# Shaping a nanobody against a phytanoyl-CoA dioxygenase family protein

The surface this nanobody covers is mostly loops, with some helix and strand, and mixes aromatic and aliphatic side chains with charged groups and exposed backbone. It belongs to a phytanoyl-CoA dioxygenase family protein from the FCB group of bacteria. All structures and binding outcomes here are computer predictions, not measurements.

Target sequence: MSNEDPSRFPELGYCLFRDGLSPAALEPYSTYVDEALAEGRPLGEMHAFVASWRSLCCHPKILRALEASLGTPELILFFSSAFVKQPHDAKRVDWHQDNTYWPAISGTDVVTVWVALDEVDEENSCMNVVPRSHAGYRELEMIPVEEEKGAMLGRRVEVTAEMSSSAVPMILKAGEFSIHDSHLVHGSAPNHSSRRRGGYTIRYGNALTTKVDLALHKYGDHEALPVYYVRGEGTGLHDGYVDVRALSGEW

Starting nanobody: EVQLLESGGGLVQPGGSLRLSCAASGFEFDIFAMSWVRQAPGKGPEWVSGIDGMGFNEYYADSVQGRFTISRDNSKNTLYLQMNSLRAEDTAVYYCARSPWTFVGRPRKVDGFDSRGQGTLVTVSS

Predicted starting complex, target first:
């Protein structure tokens, strides 16, 4: 499939990867998410606060997929969050571009890896993307959403009939993953099914072309949220980045 | 101009409930993380709860975990705090606060918020 060929990522703005995590490799992360949801604990920025989740973000299959898609070994990591839609969850995420929500991040080759925690398809609210909608790196106009019930966002990109008809469902088995560009238009419908829909989003950049305003890149009690240098020959390593290759111990 | 207007405070008995609202205007509400901060008489401000821009992740101070629920409606530019099982120590002025960034952690301090409202008083007394 052409959308499974990472050399097509620059043209298409997304790519699917079928050689993902095995069920055994995925299980500790799925268990963590189950426990967090049962206890009402948040699932944000786990790469920064939980060493096992940072190890997932540095998984060789993911880092190789990023290098193949972006054409660079020089990779930084700056956000992550698990997004879970329970069975019969009325929440929807209207058409949007990710870059709209990241004022600290600029430059090019800013991408999201989406790791399927559960099998996802059109029945349980898989993500839909508009291929090639990242072209030109333009920030598209946002308009207020018309239907308020279930809306997770207050605004949406106005899509044409052609864009809507060209949309592609991101169908993944548990442990598989996709990559999409920060400017690619995407969204997801409510989960009307009896199956949970969980995904772990991980935000990476090309260390040579992505810029992070470290003064704005903060978390919680206003301490800096780390930017991790996760792969490369050192060319993209900056003083403000945490070099994962030099880390010892757990967070 | 950023404007945040809190409402819903009042007098309530211990064990009771209140729901606070914060109407936001003058900015693109859904890209900013939002928090509730409270200040009891004679004390410094205390962060209570936070929620990211999309509303997927909610964060709570240990003192309110399990009793309070933060939520937001991005189509109405409104932030909410549902307060249940109220205690005398929850008595405070509650402020809606905007973070200068889109993600919220679990802050121990309240500096770094770039805007807040005038507050709404919650009094828990028998």
């Amino acid at each position: 499939m052409s959308n499974e060929d990472p050399s097509r990522f620059p043209e298409l703005g997304y790519c699917l990867f079928r050689d993902g995590l095995s069920p055994a490799a995925l299980e500790p992360y799925s268990t963590y998410v189950d426990e967090a949801l049962a206890e009402g604990r948040p699932l944000g920025e786990m790469h920064a606060f939980v060493a096992s989740w940072r190890s997932l973000c540095c998984h060789p299959k993911i880092l190789r997929a990023l290098e193949a898609s972006l054409g660079t070994p020089e990779l930084i990591l700056f956000f992550s969050s698990a997004f879970v839609k329970q069975p019969h969850d009325a929440k929807r995420v209207d058409w949007h571009q990710d870059n709209t929500y990241w004022p600290a991040i600029s430059g090019t080759d800013v991408v999201t890896v989406w790791v399927a925690l559960d099998e996802v398809d059109e029945e349980n609210s898989c993500m839909n993307v508009v291929p090639r909608s990242h072209a030109g790196y333009r920030e598209l106009e946002m308009i207020p959403v018309e239907e308020e019930k279930g809306a997770m966002l207050g605004r949406r990109v106005e899509v044409t009939a052609e864009m809507s008809s060209s949309a592609v469902p991101m169908i993944l088995k548990a442990g598989e993953f996709s990559i999409h560009d920060s400017h690619l238009v995407h969204g997801s419908a409510p989960n009307h099914s009896s199956r949970r829909r969980g995904g772990y989003t991980i935000r990476y950049g090309n260390a040579l072309t992505t810029k992070v305003d470290l003064a704005l890149h903060k978390y919680g009690d206003h301490e800096a949220l780390p930017v991790y240098y996760v792969r490369g020959e050192g060319t993209g390593l900056h003083d403000g980045y945490v070099d994962v290759r030099a880390l010892s111990g757990e967070w | 101009e950023v404007q945040l207007l809190e409402s819903g405070g009042g007098l309530v008995q211990p064990g009771g409930s209140l729901r606070l609202s914060c109407a936001a205007s003058g900015f693109e509400f859904d890209i900013f993380a939002m928090s509730w901060v409270r200040q009891a008489p004679g004390k410094g401000p205390e962060w209570v709860s936070g929620i990211d821009g999309m509303g997927f992740n909610e964060y709570y101070a240990d003192s309110v975990q399990g009793r309070f629920t933060i939520s937001r409606d991005n189509s109405k530019n409104t932030l909410y705090l549902q307060m249940n099982s109220l205690r005398a120590e929850d008595t405070a002025v509650y402020y809606c606060a905007r973070s200068p960034w889109t993600f919220v952690g679990r802050p121990r301090k309240v500096d770094g918020f770039d805007s807040r409202g005038q507050g709404t008083l919650v009094t828990v007394s028998s």

Residues are numbered sequentially along each chain, not by an antibody scheme. Each step mutates the running best binder and is compared with it.

## Step 1: Ile31Met/Phe103Glu

Q: Is Ile31Met/Phe103Glu harmful or helpful to the predicted complex?

A: Very harmful, so the start remains the running best. Ile31 in CDR1 originally rests against target Tyr101, and Phe103 in CDR3 against target Phe79. The mutant cannot be placed reliably. A carboxylate is plausibly a poor substitute for ring packing, though either mutation could be responsible.

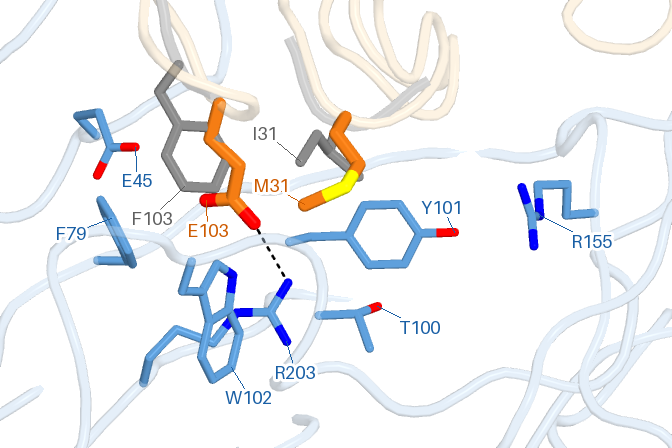
Ile31Met/Phe103Glu, with old side chains gray, new ones orange and target residues, including Phe79 and Tyr101, blue. Dashes in these pictures mark polar contacts in a single prediction; the text goes by what most predictions agree on, which may be fewer bonds.

## Step 2: Phe56Leu/Glu58Ile

Q: True or false: with Phe56Leu/Glu58Ile, predicted binding falls below the running best.

A: False; it improves, and both mutations carry forward. In CDR2, Leu56 keeps phenylalanine's contacts with target Phe83 and Met152, while position 58 only grazes target Pro42 before and after. Binder Met54 gains contact with target Met152, so the smaller leucine may let the loop settle better.

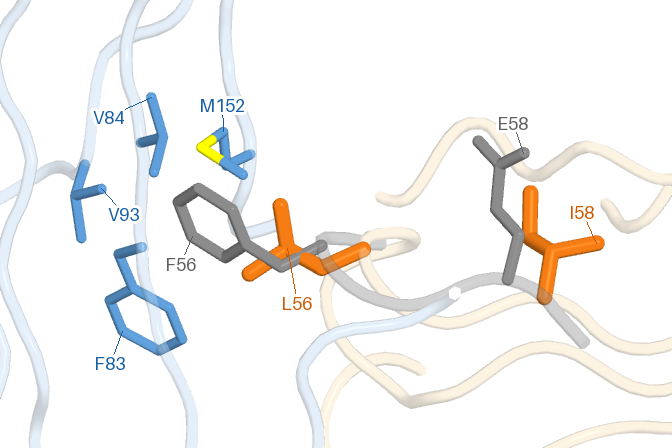
Phe56Leu/Glu58Ile with target Phe83, Val93 and Met152.

## Step 3: Gly105Ala/Gly112Tyr

Q: Could Gly105Ala/Gly112Tyr cost the binder some of its grip?

A: Yes, the predicted grip loosens sharply, and the pair is dropped. These CDR3 glycines brush target Tyr219 and His222, respectively, and no dependable binding mode emerges without them. Added bulk might crowd the interface or restrict the loop's shape.

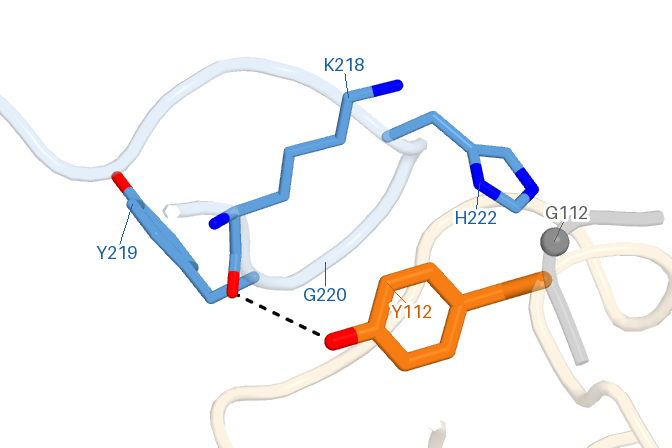
Gly112Tyr with target Lys218, Tyr219 and His222.

## Step 4: Tyr59Gly/Pro100Leu

Q: Does Tyr59Gly/Pro100Leu harm or help the modelled complex?

A: It does great harm, and neither mutation stays. Tyr59 in CDR2 lies against target Pro42 and hydrogen-bonds to target Tyr219, roles glycine has no side chain to fill. Pro100 lacks a lasting target contact but may brace CDR3. The mutant's position is uncertain, and either loss could matter.

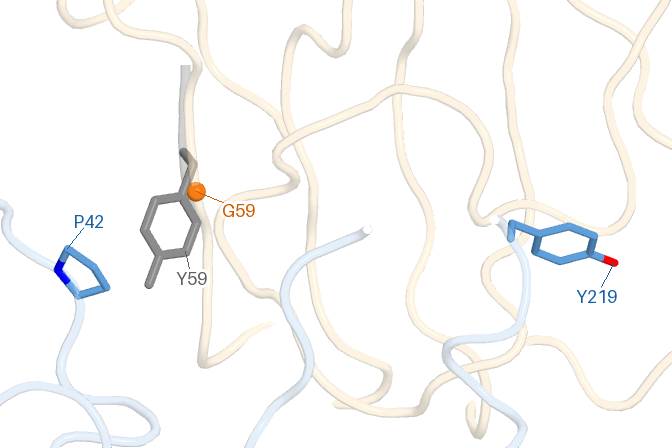
Tyr59Gly with target Pro42 and Tyr219.

## Step 5: Ile31Arg/Gly105Thr

Q: True or false: with Ile31Arg/Gly105Thr, the binder is expected to bind less well than the running best.

A: True, far less well, so both are discarded. Ile31 nestles against target Thr100 and Tyr101, while Gly105 skims target Tyr219. The variant finds no convincing fit. Charged arginine may suit that packing site poorly, or branched threonine may strain CDR3.

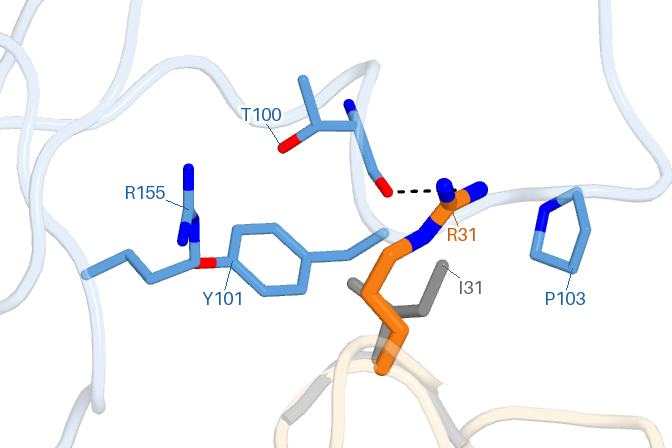
Ile31Arg with target Thr100, Tyr101 and Arg155.

## Step 6: Ile31Leu/Trp101Arg

Q: Could Ile31Leu/Trp101Arg weaken the binder's hold?

A: Yes, the computed hold is much weaker, and the running best stands. Binder Trp101 in CDR3 leans on target Lys218 and His222, where arginine might be repelled by the lysine. Leucine also changes the shape offered to target Thr100 and Tyr101. With no trustworthy mutant structure, both explanations remain inferences.

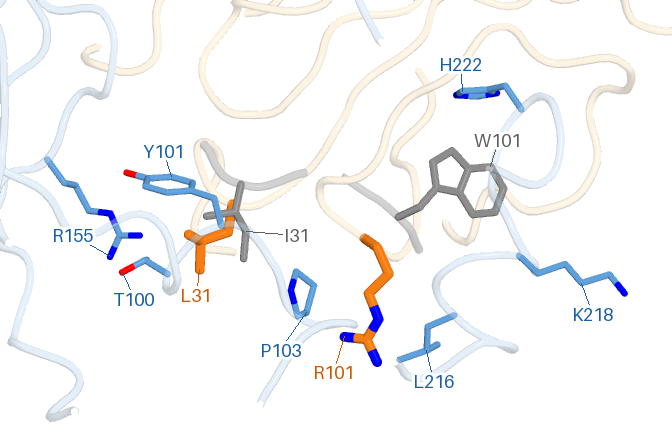
Ile31Leu/Trp101Arg with target Thr100, Tyr101, Lys218 and His222.

## Step 7: Glu28Pro/Arg106Phe

Q: Is Glu28Pro/Arg106Phe harmful or helpful to the predicted complex?

A: Helpful, and this becomes the running best. In CDR1, Glu28's packing against target Arg155 dwindles to a light touch with proline. In CDR3, Phe106 just reaches target Tyr219, whereas arginine has no consistent partner. Binder Asp30 gains a hydrogen bond to target Tyr101, perhaps because proline stiffens CDR1, although the mutations' effects cannot be separated.

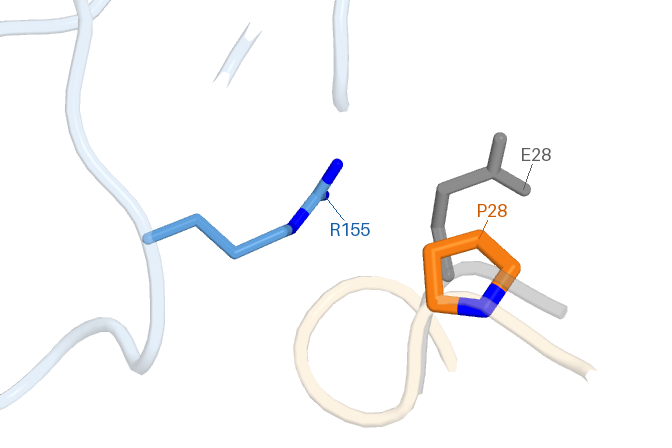
Glu28Pro with target Arg155.

## Step 8: Thr102Trp/Pro107Met

Q: True or false: with Thr102Trp/Pro107Met, modelled binding falls short of the running best.

A: True, by a wide margin, and neither is kept. In CDR3, Thr102 sits against target Pro103, and Pro107 grazes target Gly220. The mutant has no reliable placement. Tryptophan may be too large here, or the loop may need proline's rigidity.

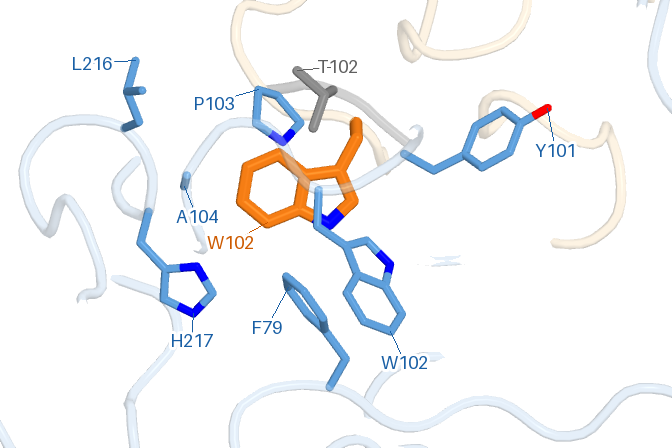
Thr102Trp with target Tyr101, Trp102 and Pro103.

## Step 9: Ile58Thr/Gly105Ala

Q: Could Ile58Thr/Gly105Ala cost the binder some grip?

A: No, the predicted grip tightens, and both carry forward. Position 58 in CDR2 still only brushes target Pro42, while Ala105 in CDR3 loses glycine's faint contact with target Tyr219. These contacts do not explain the gain. Alanine's acceptance here does cast suspicion on Gly112Tyr in step 3, though the surrounding sequence differs.

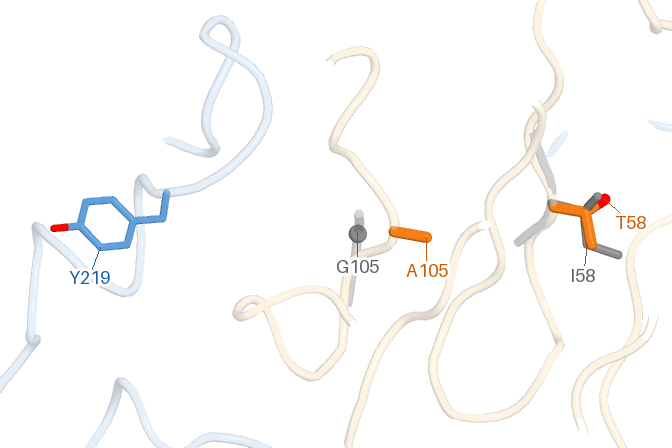
Ile58Thr/Gly105Ala with target Tyr219.

## Step 10: Trp101Phe/Lys109Gln

Q: Does Trp101Phe/Lys109Gln harm or help the computed complex?

A: It harms it severely, so the pair is set aside. Binder Trp101 now lies along target Lys218, Tyr219 and Gly220, while Lys109, also in CDR3, has no regular target partner. No clear binding mode survives. Phenylalanine's smaller ring may cover this stretch inadequately, though losing the lysine could also matter.

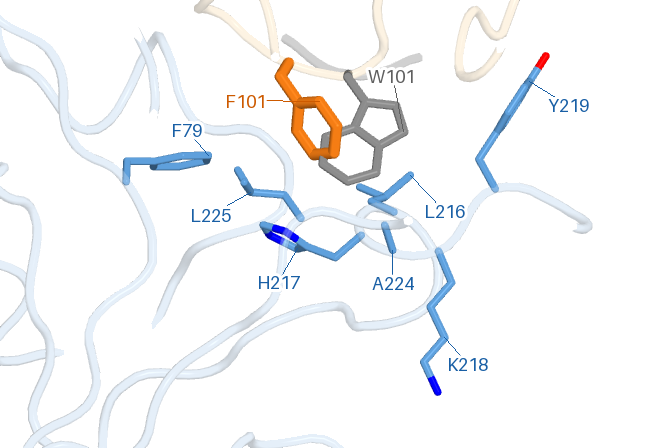
Trp101Phe with target Leu216, Lys218 and Tyr219.

## Step 11: Met54Leu/Trp101Leu

Q: True or false: with Met54Leu/Trp101Leu, the binder is predicted to bind less well.

A: True, much less well, and the running best is unchanged. In CDR2, Met54 touches target Val93, Met152 and Leu153, of which leucine retains only Leu153. Binder Leu101 meets target Pro103 instead of the Lys218 to Gly220 stretch, and binder Asp30 loses its hydrogen bond to the target Arg155 backbone. Reach and shape seem to matter beyond hydrophobicity alone.

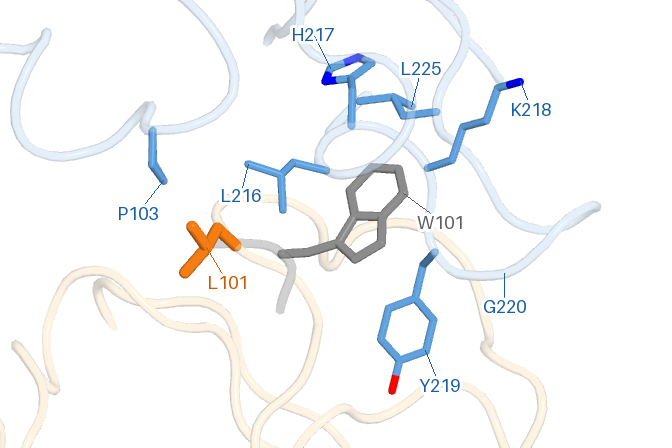
Trp101Leu with target Pro103, Lys218, Tyr219 and Gly220.

## Step 12: Thr102Tyr/Phe106Arg

Q: Could Thr102Tyr/Phe106Arg loosen the binder's grip?

A: Yes, the modelled grip loosens, and both CDR3 mutations are dropped. Thr102 hydrogen-bonds to the backbone of target Tyr101, whereas tyrosine rests on target Pro103. Phe106, by now against target Phe49, gives way to an arginine against target Tyr219. The new packing may not repay the lost hydrogen bond and aromatic pairing.

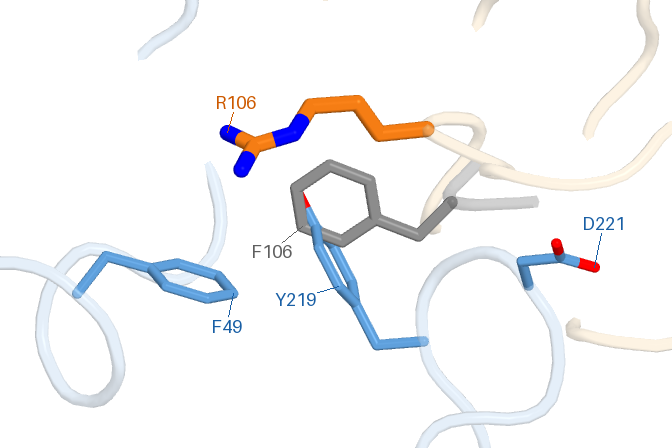
Phe106Arg with target Phe49, Tyr219 and Asp221.

## Step 13: Leu56Gln/Asn57Gln

Q: Is Leu56Gln/Asn57Gln harmful or helpful to the predicted complex?

A: Very harmful, so neither CDR2 mutation stays. Gln56 keeps leucine's contact with target Phe83 and adds target Met152. Like asparagine, Gln57 touches target Pro42 and hydrogen-bonds to target Ser81 and the Leu43 and Gly44 backbone. It adds packing against those last residues and a bond to the target Ala82 backbone. The contacts do not explain the loss, though burying polar glutamine at 56 may be costly.

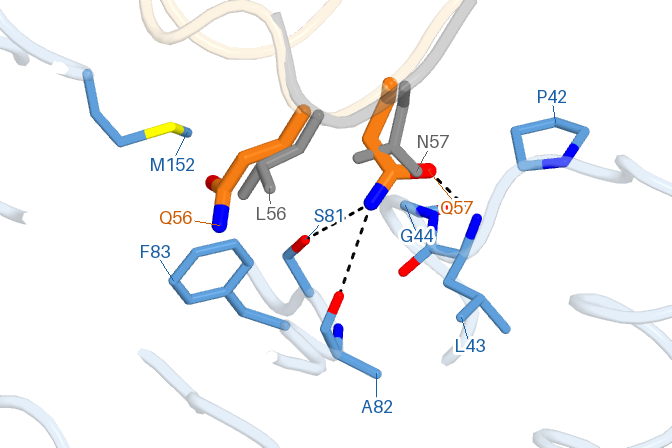
Leu56Gln/Asn57Gln with target Leu43, Gly44, Ser81, Ala82 and Phe83.

## Step 14: Asp30Phe/Met54Phe

Q: True or false: with Asp30Phe/Met54Phe, expected binding drops below the running best.

A: True, far below, and the pair is rejected. Asp30 in CDR1 touches target Tyr101 and hydrogen-bonds to the target Gly154 and Arg155 backbone, bonds a phenyl ring cannot reproduce. At 54, a rigid ring may fit target Val93, Met152 and Leu153 less easily than flexible methionine. The mutant's placement remains unresolved.

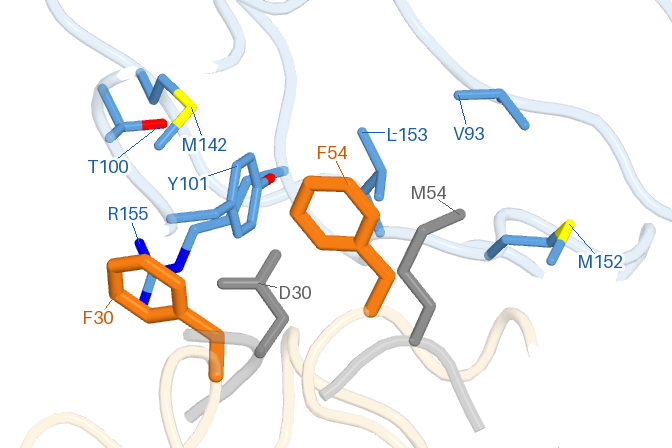
Asp30Phe/Met54Phe with target Val93, Tyr101, Met152, Leu153 and Arg155.

## The overall best design

The step 9 design ranks highest, differing from the start by Glu28Pro/Phe56Leu/Glu58Thr/Gly105Ala/Arg106Phe. Its predicted binding is far better than the start's, and its interface is modelled with moderate confidence.

Final nanobody: EVQLLESGGGLVQPGGSLRLSCAASGFPFDIFAMSWVRQAPGKGPEWVSGIDGMGLNTYYADSVQGRFTISRDNSKNTLYLQMNSLRAEDTAVYYCARSPWTFVAFPRKVDGFDSRGQGTLVTVSS

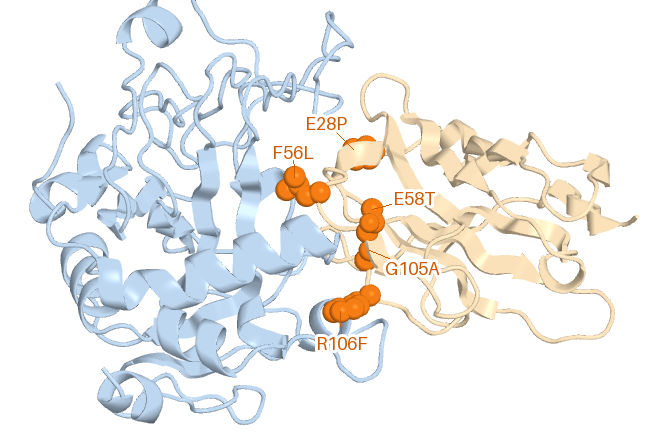
The whole final complex, with the target pale blue, the binder pale orange and side chains that differ from the start as orange spheres.

## What this target wants from a binder

Because mutations come in pairs, preferences at single positions are inferred. In CDR1, the predictions favor Pro28, Asp30 for backbone hydrogen bonds, and Ile31 against target Thr100 and Tyr101. In CDR2, they favor flexible, hydrophobic Met54, aliphatic Leu56 against target Phe83, the short amide of Asn57, and Tyr59 over target Pro42. In CDR3, they favor the broad ring of Trp101 along target Lys218 to Gly220, small polar Thr102, a small residue at 105, and aromatic Phe103 and Phe106 against target Tyr101 and Phe49, respectively.

The predictions argue against replacing binder Ile31, Met54 or Trp101, putting large rings at 30, 102 or 112, and making 56 or 103 polar. Extra contacts alone do not ensure better predicted binding.